Scientist: The target is the Holliday junction resolvase RusA: MKLKLIIDNNVLDKYNKYYFKKHPRARKVPIEKPIHPSINVWMILMRPAMNLLKQKWKDFIIWYINDLGYQDFKIGNCIIEYTYFMPTKRRADNDNMTPKFINDGLVESGFLVDDDYKHLKKIILACDYDKNNPRTEIVVYINGQINIEEVIE

The starting minibinder is: HEEFIRLMAQFLAAQADDDYERGIELLKQIAEVNEEMRPLLEKYASVQRAIVDPEGDEEENLEDNADLSVQLYEALIAAGLEEAIEEEYLSQ

Folding the sequences together gives this model.
């Protein structure tokens, strides 16, 4: 069984409206891009700022899962593919795009039971380019197997 | 570029050790050797100072630090210096 979650600018616009109703004094959007921060930025950040960024992404994902009606879905055995569609053709290494903050939100929302190796069996990371629709596509293979021959070329 | 790369690697090491006072000092030194990035580096140092020695709205300062960290990373990529800085950092 397969679920597809798409984080694009339309989803961010919906979340920003929700966020500003809840935080009427806020002046900045809580999530500026529909793409998870690269781990290379983590080396630059101050630790308290990284903790705030983690919390903002986690809160956004919890909201998104609730908006979709998938809260407490309790997926206990899956493989997840994360494909990041970049707005530019800049170099992007797939392994720098680890979805740590997204996964924290997927677990805390109850969409996943846990993201350890017993529940989230494998992660597939991919980057692509789409100038007109930058986004993150998340494909969840519930109780599924991935054919290695289809992935390896 | 060699002095910039060396100072940036030292800055990353200071940040990794949570040595934010040294990080601020390094940002000022880097700003002196790179005029193109000076405005960004000076703004980063000012925000980091406001977090270390609390001034203004704490949440806004943390958000600004995150935004400026992304801007700095993107500027390093645009300049093509990311790999050289990483190599210098790892050589320590």
């Amino acid at each position: 069984m397969k679920l597809k979650l798409i984080i694009d600018n339309n989803v961010l616009d919906k979340y920003n409206k929700y966020y500003f109703k809840k935080h009427p004094r806020a002046r900045k959007v809580p999530i500026e891009k529909p793409i998870h921060p690269s781990i290379n930025v983590w080396m630059i950040l101050m630790r308290p700022a990284m903790n705030l960024l983690k919390q903002k992404w986690k809160d956004f994902i919890i909201w998104y899962i609730n908006d979709l009606g998938y809260q407490d879905f309790k997926i206990g055995n899956c493989i997840i593919e994360y494909t990041y569609f970049m707005p530019t053709k800049r170099r992007a290494d797939n392994d720098n795009m680890t979805p740590k903050f997204i996964n924290d939100g997927l677990v805390e929302s109850g969409f996943l039971v846990d993201d350890d190796y017993k529940h989230l069996k494998k992660i597939i990371l991919a980057c692509d380019y789409d100038k007109n629709n930058p986004r993150t596509e998340i494909v969840v293979y519930i109780n599924g197997q991935i054919n290695i021959e289809e992935v390896i070329e | 570029h060699e002095e910039f790369i060396r100072l940036m690697a030292q800055f990353l090491a200071a940040q990794a050790d949570d040595d934010y006072e040294r990080g601020i000092e390094l940002l000022k030194q880097i700003a002196e050797v790179n005029e193109e990035m000076r405005p960004l580096l000076e703004k980063y140092a000012s925000v980091q100072r406001a977090i270390v020695d609390p001034e203004g709205d704490e949440e806004e300062n943390l958000e600004d630090n995150a935004d400026l960290s992304v801007q700095l990373y993107e500027a390093l990529i645009a300049a093509g210096l990311e790999e050289a800085i990483e190599e210098e950092y790892l050589s320590q």

Colleague: Every structure and binding effect we discuss is computed rather than measured.

Scientist: Should we avoid replacing the binder's N with A at position 65 and E with N at position 74?

Colleague: Yes, predicted binding drops. In helix 4, N65 hydrogen-bonds to the backbone of target M46, while E74 forms salt bridges with target K33 and R90. Alanine's side chain cannot hydrogen-bond and asparagine has no charge, so both only graze the target. Either loss could be responsible, and the starting design remains our baseline.

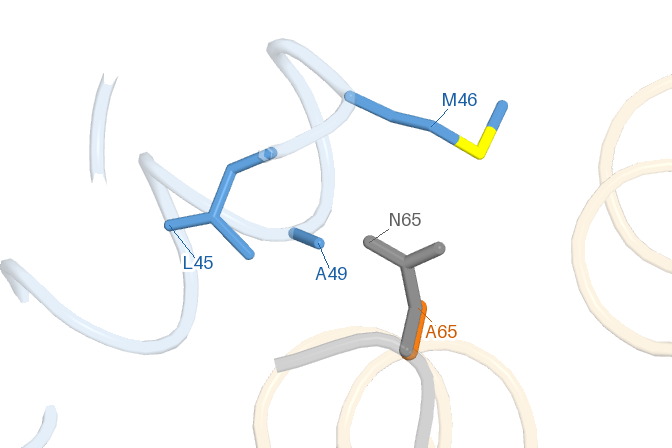
N to A at position 65 beside target L45, M46 and A49, with the old side chain gray, the new one orange and target residues blue. Each close-up shows one of several predicted models, with close polar atoms joined by dashes; only those that persist from model to model count as bonds in the text.

Scientist: Does E to W at position 63, with N to Y at position 65, favour binding or disfavour it?

Colleague: It strongly disfavours binding in the prediction. The binder gives up E63's salt bridge to target K56 and N65's fit against target M46 and A49. Two large rings may crowd this stretch, but the candidate has no reliable bound structure to confirm that.

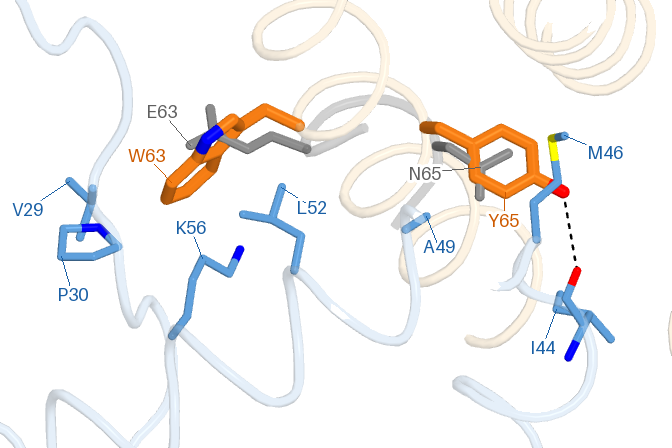
E to W at position 63 and N to Y at position 65, near target M46, A49, L52 and K56.

Scientist: Would a candidate with F to L at position 11 and Y to S at position 73 improve on the baseline?

Colleague: No, it's a predicted setback. F11 in helix 1 only brushes target I44, and leucine makes no lasting contact. Y73 in helix 4 hydrogen-bonds to target N40 and rests against N40 and V41, whereas serine keeps only V41. We can't tell whether the lost contacts matter or serine simply suits the helix poorly.

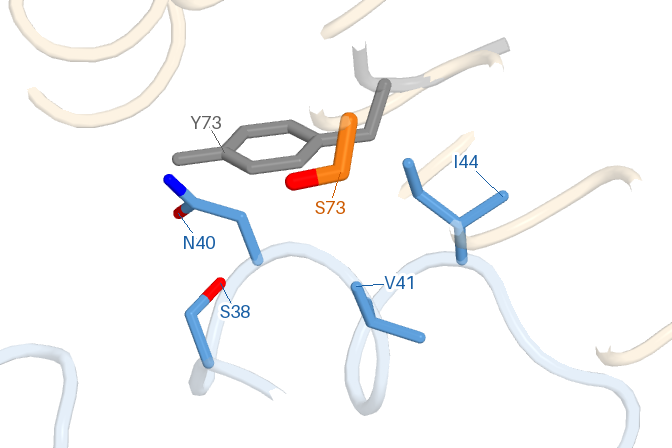
Y to S at position 73, near target N40 and V41.

Scientist: If we introduce L to I at position 62 and D to P at position 67, should the binder improve?

Colleague: No, expect a steep decline. L62 lies against target P48, A49 and L52, and D67 pairs with target K28, though it also sits near the target's negative E32. The new contacts are too uncertain to describe. Proline removes the charge and may distort helix 4, while isoleucine's branching may fit less well.

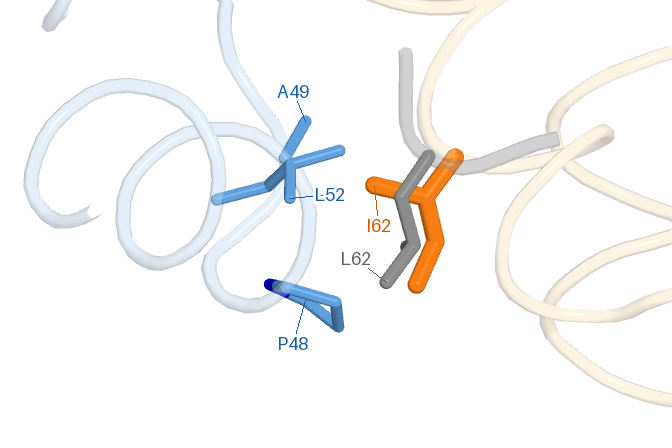
L to I at position 62, beside target P48, A49 and L52.

Scientist: Should we steer clear of Y to E at position 73 with I to T at position 77?

Colleague: Not necessarily; the pair is computed to be neutral, so the baseline stays. Glutamate still touches target N40 and V41, without tyrosine's hydrogen bond, and threonine takes over isoleucine's contact with target R90. Binder F11 settles against target I44 as L12 and Y44 lose their packing there. That hydrogen bond appears dispensable.

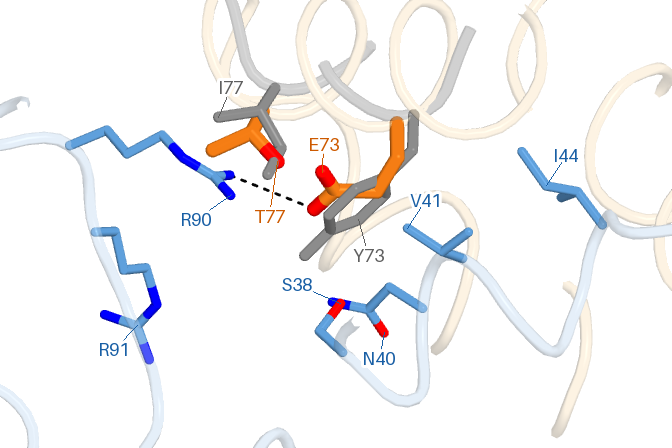
Y to E at position 73 and I to T at position 77, near target N40, V41 and R90.

Scientist: Do D to Y at position 18 and I to M at position 51 help binding or hinder it?

Colleague: They hinder predicted binding severely. The binder's loop residue D18 forms a salt bridge with target R47, and I51 in helix 3 leans on target M46. Losing the charge is a plausible cause, but the candidate can't be placed with confidence, and methionine may contribute too.

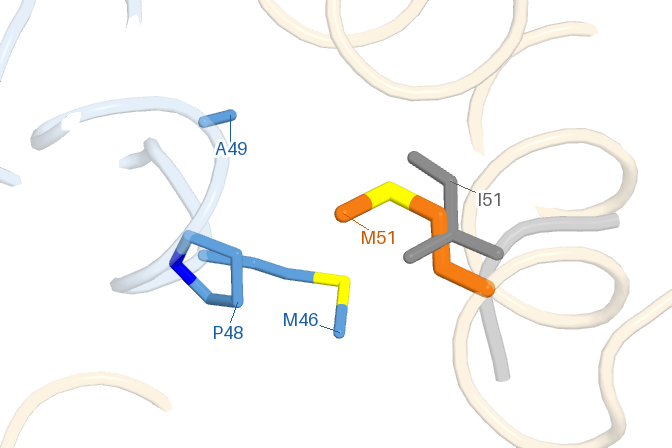
I to M at position 51, near target M46, P48 and A49.

Scientist: Would swapping the baseline for a candidate with L to W at both positions 12 and 62 be a gain?

Colleague: No, it's a large modelled setback. L12 in helix 1 meets target M43 and I44, and L62 covers target P48, A49 and L52. Tryptophan is also hydrophobic, but perhaps too bulky for one or both sites. No trustworthy arrangement emerges to show which.

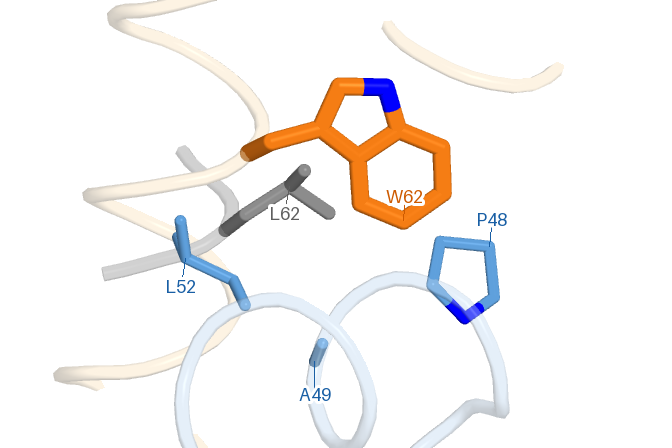
L to W at position 62, beside target P48, A49 and L52.

Scientist: With S to A at position 69, should we expect a better binder?

Colleague: Yes, improvement is expected, and this becomes the baseline. Both side chains sit against target I44 and L45, so the contacts alone don't explain it. Alanine probably suits those greasy neighbours better than a polar hydroxyl does, and it may steady helix 4.

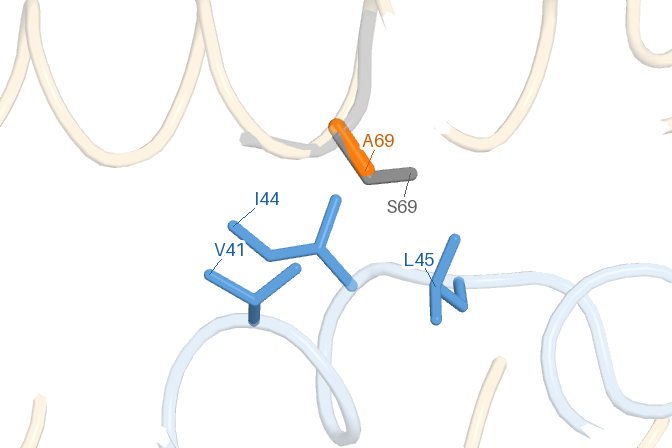
S to A at position 69, beside target V41, I44 and L45.

Scientist: Should V to P at position 70 with Y to A at position 73 be avoided?

Colleague: No, it boosts predicted binding, and both replacements join the baseline. Beforehand, V70 only skims target K33 and V41; proline nestles against V41. Alanine gives up tyrosine's broad contact and hydrogen bond to target N40, just grazing V41 and I44. Proline usually strains a helix, but its fit may compensate here. Neither replacement can take sole credit.

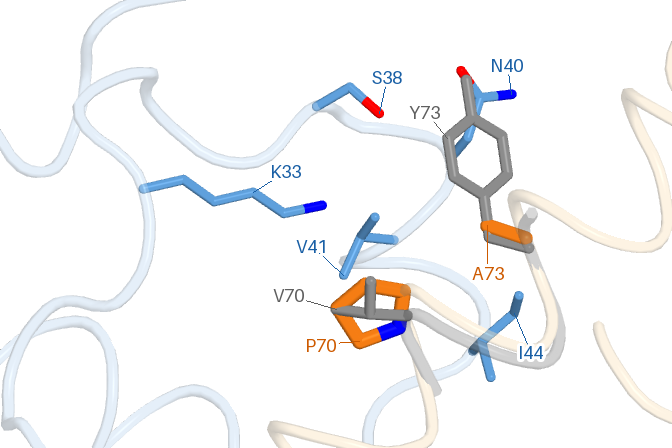
V to P at position 70 and Y to A at position 73, near target K33, N40, V41 and I44.

Scientist: Is binding favoured or disfavoured by Q to L at position 48 and D to Q at position 64?

Colleague: Heavily disfavoured, by prediction. Q48 in helix 3 touches target M46, and D64 in helix 4 forms a salt bridge with target K28. Neutral glutamine cannot keep that charge pairing, which may matter, but there's no dependable structure for judging either new side chain.

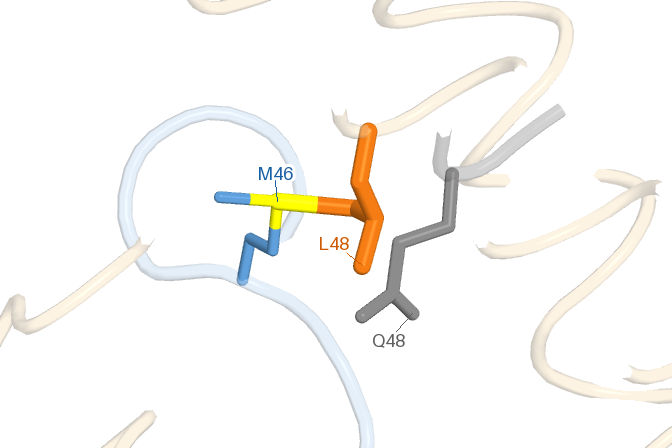
Q to L at position 48, beside target M46.

Scientist: Would moving to a candidate with A to E at position 78 improve our hit?

Colleague: No, it's predicted to be a lateral change, so we keep alanine. A78 in helix 4 has no stable target contact, while glutamate reaches target R90 to form a salt bridge. The cost of shedding water from both charges may cancel the attraction.

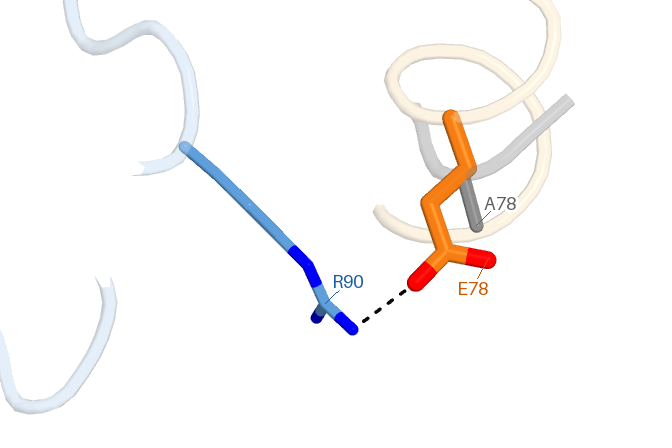
A to E at position 78, beside target R90.

Scientist: If we introduce D to T at position 18 and D to W at position 64, should binding improve?

Colleague: No, expect a sharp decline. The salt bridges to target R47 and K28 both give way to glancing contacts, and binder Y20 slips off target P48. Each aspartate has now been replaced in two much poorer candidates, suggesting these charges matter, though neither is changed alone.

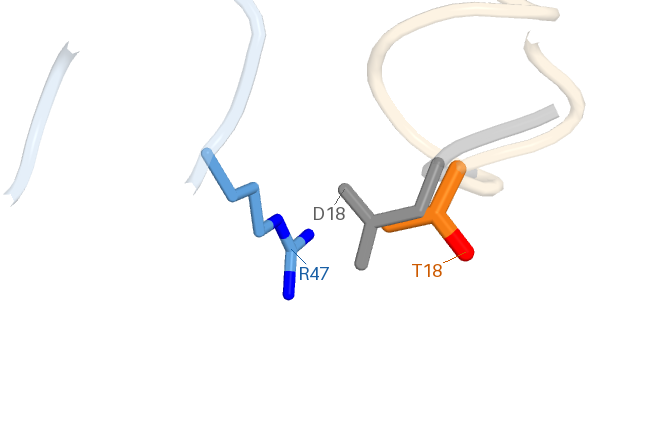
D to T at position 18, beside target R47.

Scientist: Are A to L at position 66 and E to F at position 82 replacements to avoid?

Colleague: Not necessarily; together they're modelled as neutral, and the baseline stands. A66 in helix 4 hardly reaches target L45 and A49, whereas leucine contacts both, plus L52, L53 and K56. In helix 5, phenylalanine trades E82's hydrogen bond to target N40 for packing against N40 and M43. Binder Y20 also loses target P48, so gains and losses may balance.

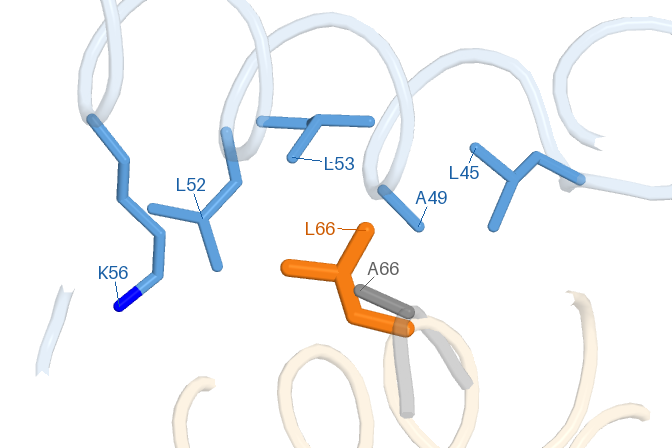
A to L at position 66, among target L45, A49, L52, L53 and K56.

Scientist: Does E to Q at position 63, with E to N at position 83, work for binding or against it?

Colleague: Against it, the predictions say. Salt bridges to target K56 and R91 disappear. Q63 instead touches target K28 and hydrogen-bonds to the backbone of target V29, while N83 in helix 5 finds no steady partner. Binder L12 and Y20 lose some packing too. The new contacts apparently don't repay those losses.

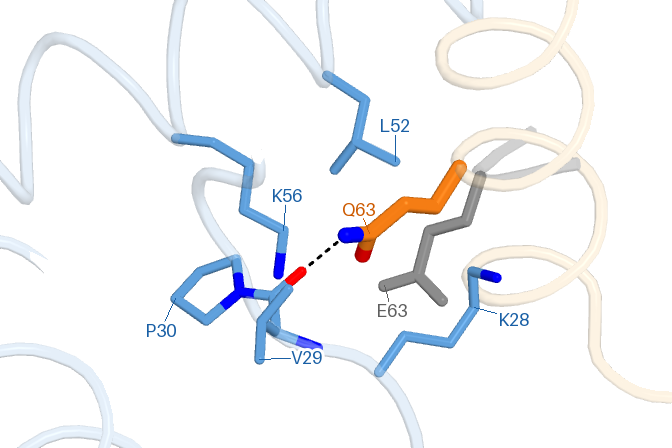
E to Q at position 63, near target K28, V29 and K56.

Scientist: Would trading the baseline for a candidate with E to A at position 32 and A to I at position 66 improve our hit?

Colleague: Yes, it's a predicted improvement, and we keep both. Binder position 32, in helix 2, makes no consistent target contact either way. I66 reaches target A49, L52 and L53, a hydrophobic patch that alanine leaves mostly uncovered. That is a plausible contributor, but leucine covers it too without a net gain, so side-chain shape or the accompanying replacements may decide the outcome.

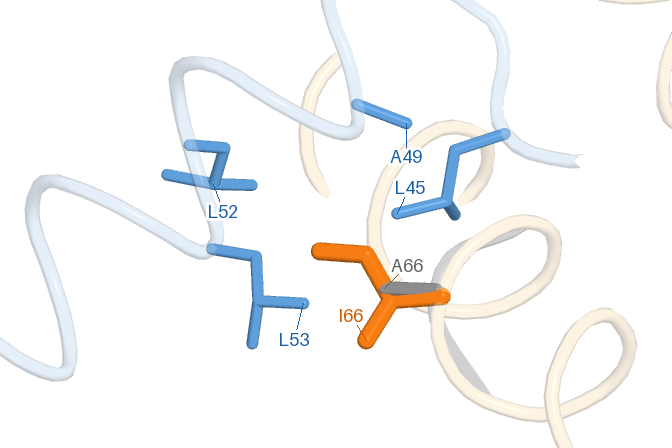
A to I at position 66, among target L45, A49, L52 and L53.

Scientist: Which design comes out best overall?

Colleague: That last candidate, which is predicted to bind far better than the start. It carries E to A at position 32, A to I at 66, S to A at 69, V to P at 70 and Y to A at 73: HEEFIRLMAQFLAAQADDDYERGIELLKQIAAVNEEMRPLLEKYASVQRAIVDPEGDEEENLEDNIDLAPQLAEALIAAGLEEAIEEEYLSQ

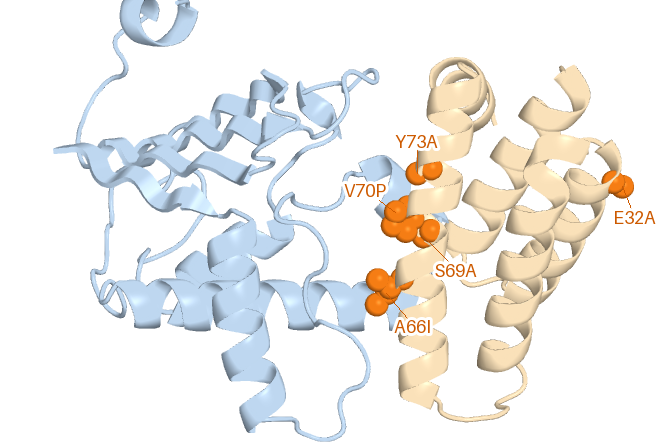
The final complex, with the target pale blue, the binder pale orange and side chains that differ from the start as orange spheres.

Scientist: So what does this target want from a binder?

Colleague: The predictions favour closely fitting nonpolar side chains along helix 4: L62 and I66 around target A49 and L52, a small A69 against target I44 and L45, and P70 against target V41, accompanied by A73. Of the retained replacements, only A69 is shown to help by itself.

Binder L12, Y20, Q48, I51 and Y89 add packing around target M43, I44 and M46. The target's backbone there calls for hydrogen-bonding partners, supplied by Q15 and Y44 at target I44, N65 at target M46, and Y20 at target R47.

Around that centre, the predictions favour keeping acidic residues opposite the target's positive charges: D18 with R47, E63 with K56, D64 and D67 with K28, E74 with R90, and E83 with R91. An extra salt bridge from position 78 brings no computed gain.

They argue against removing those acids, replacing N65, putting tryptophan at positions 12 or 62, or placing proline at 67, although each of these warnings rests on paired replacements.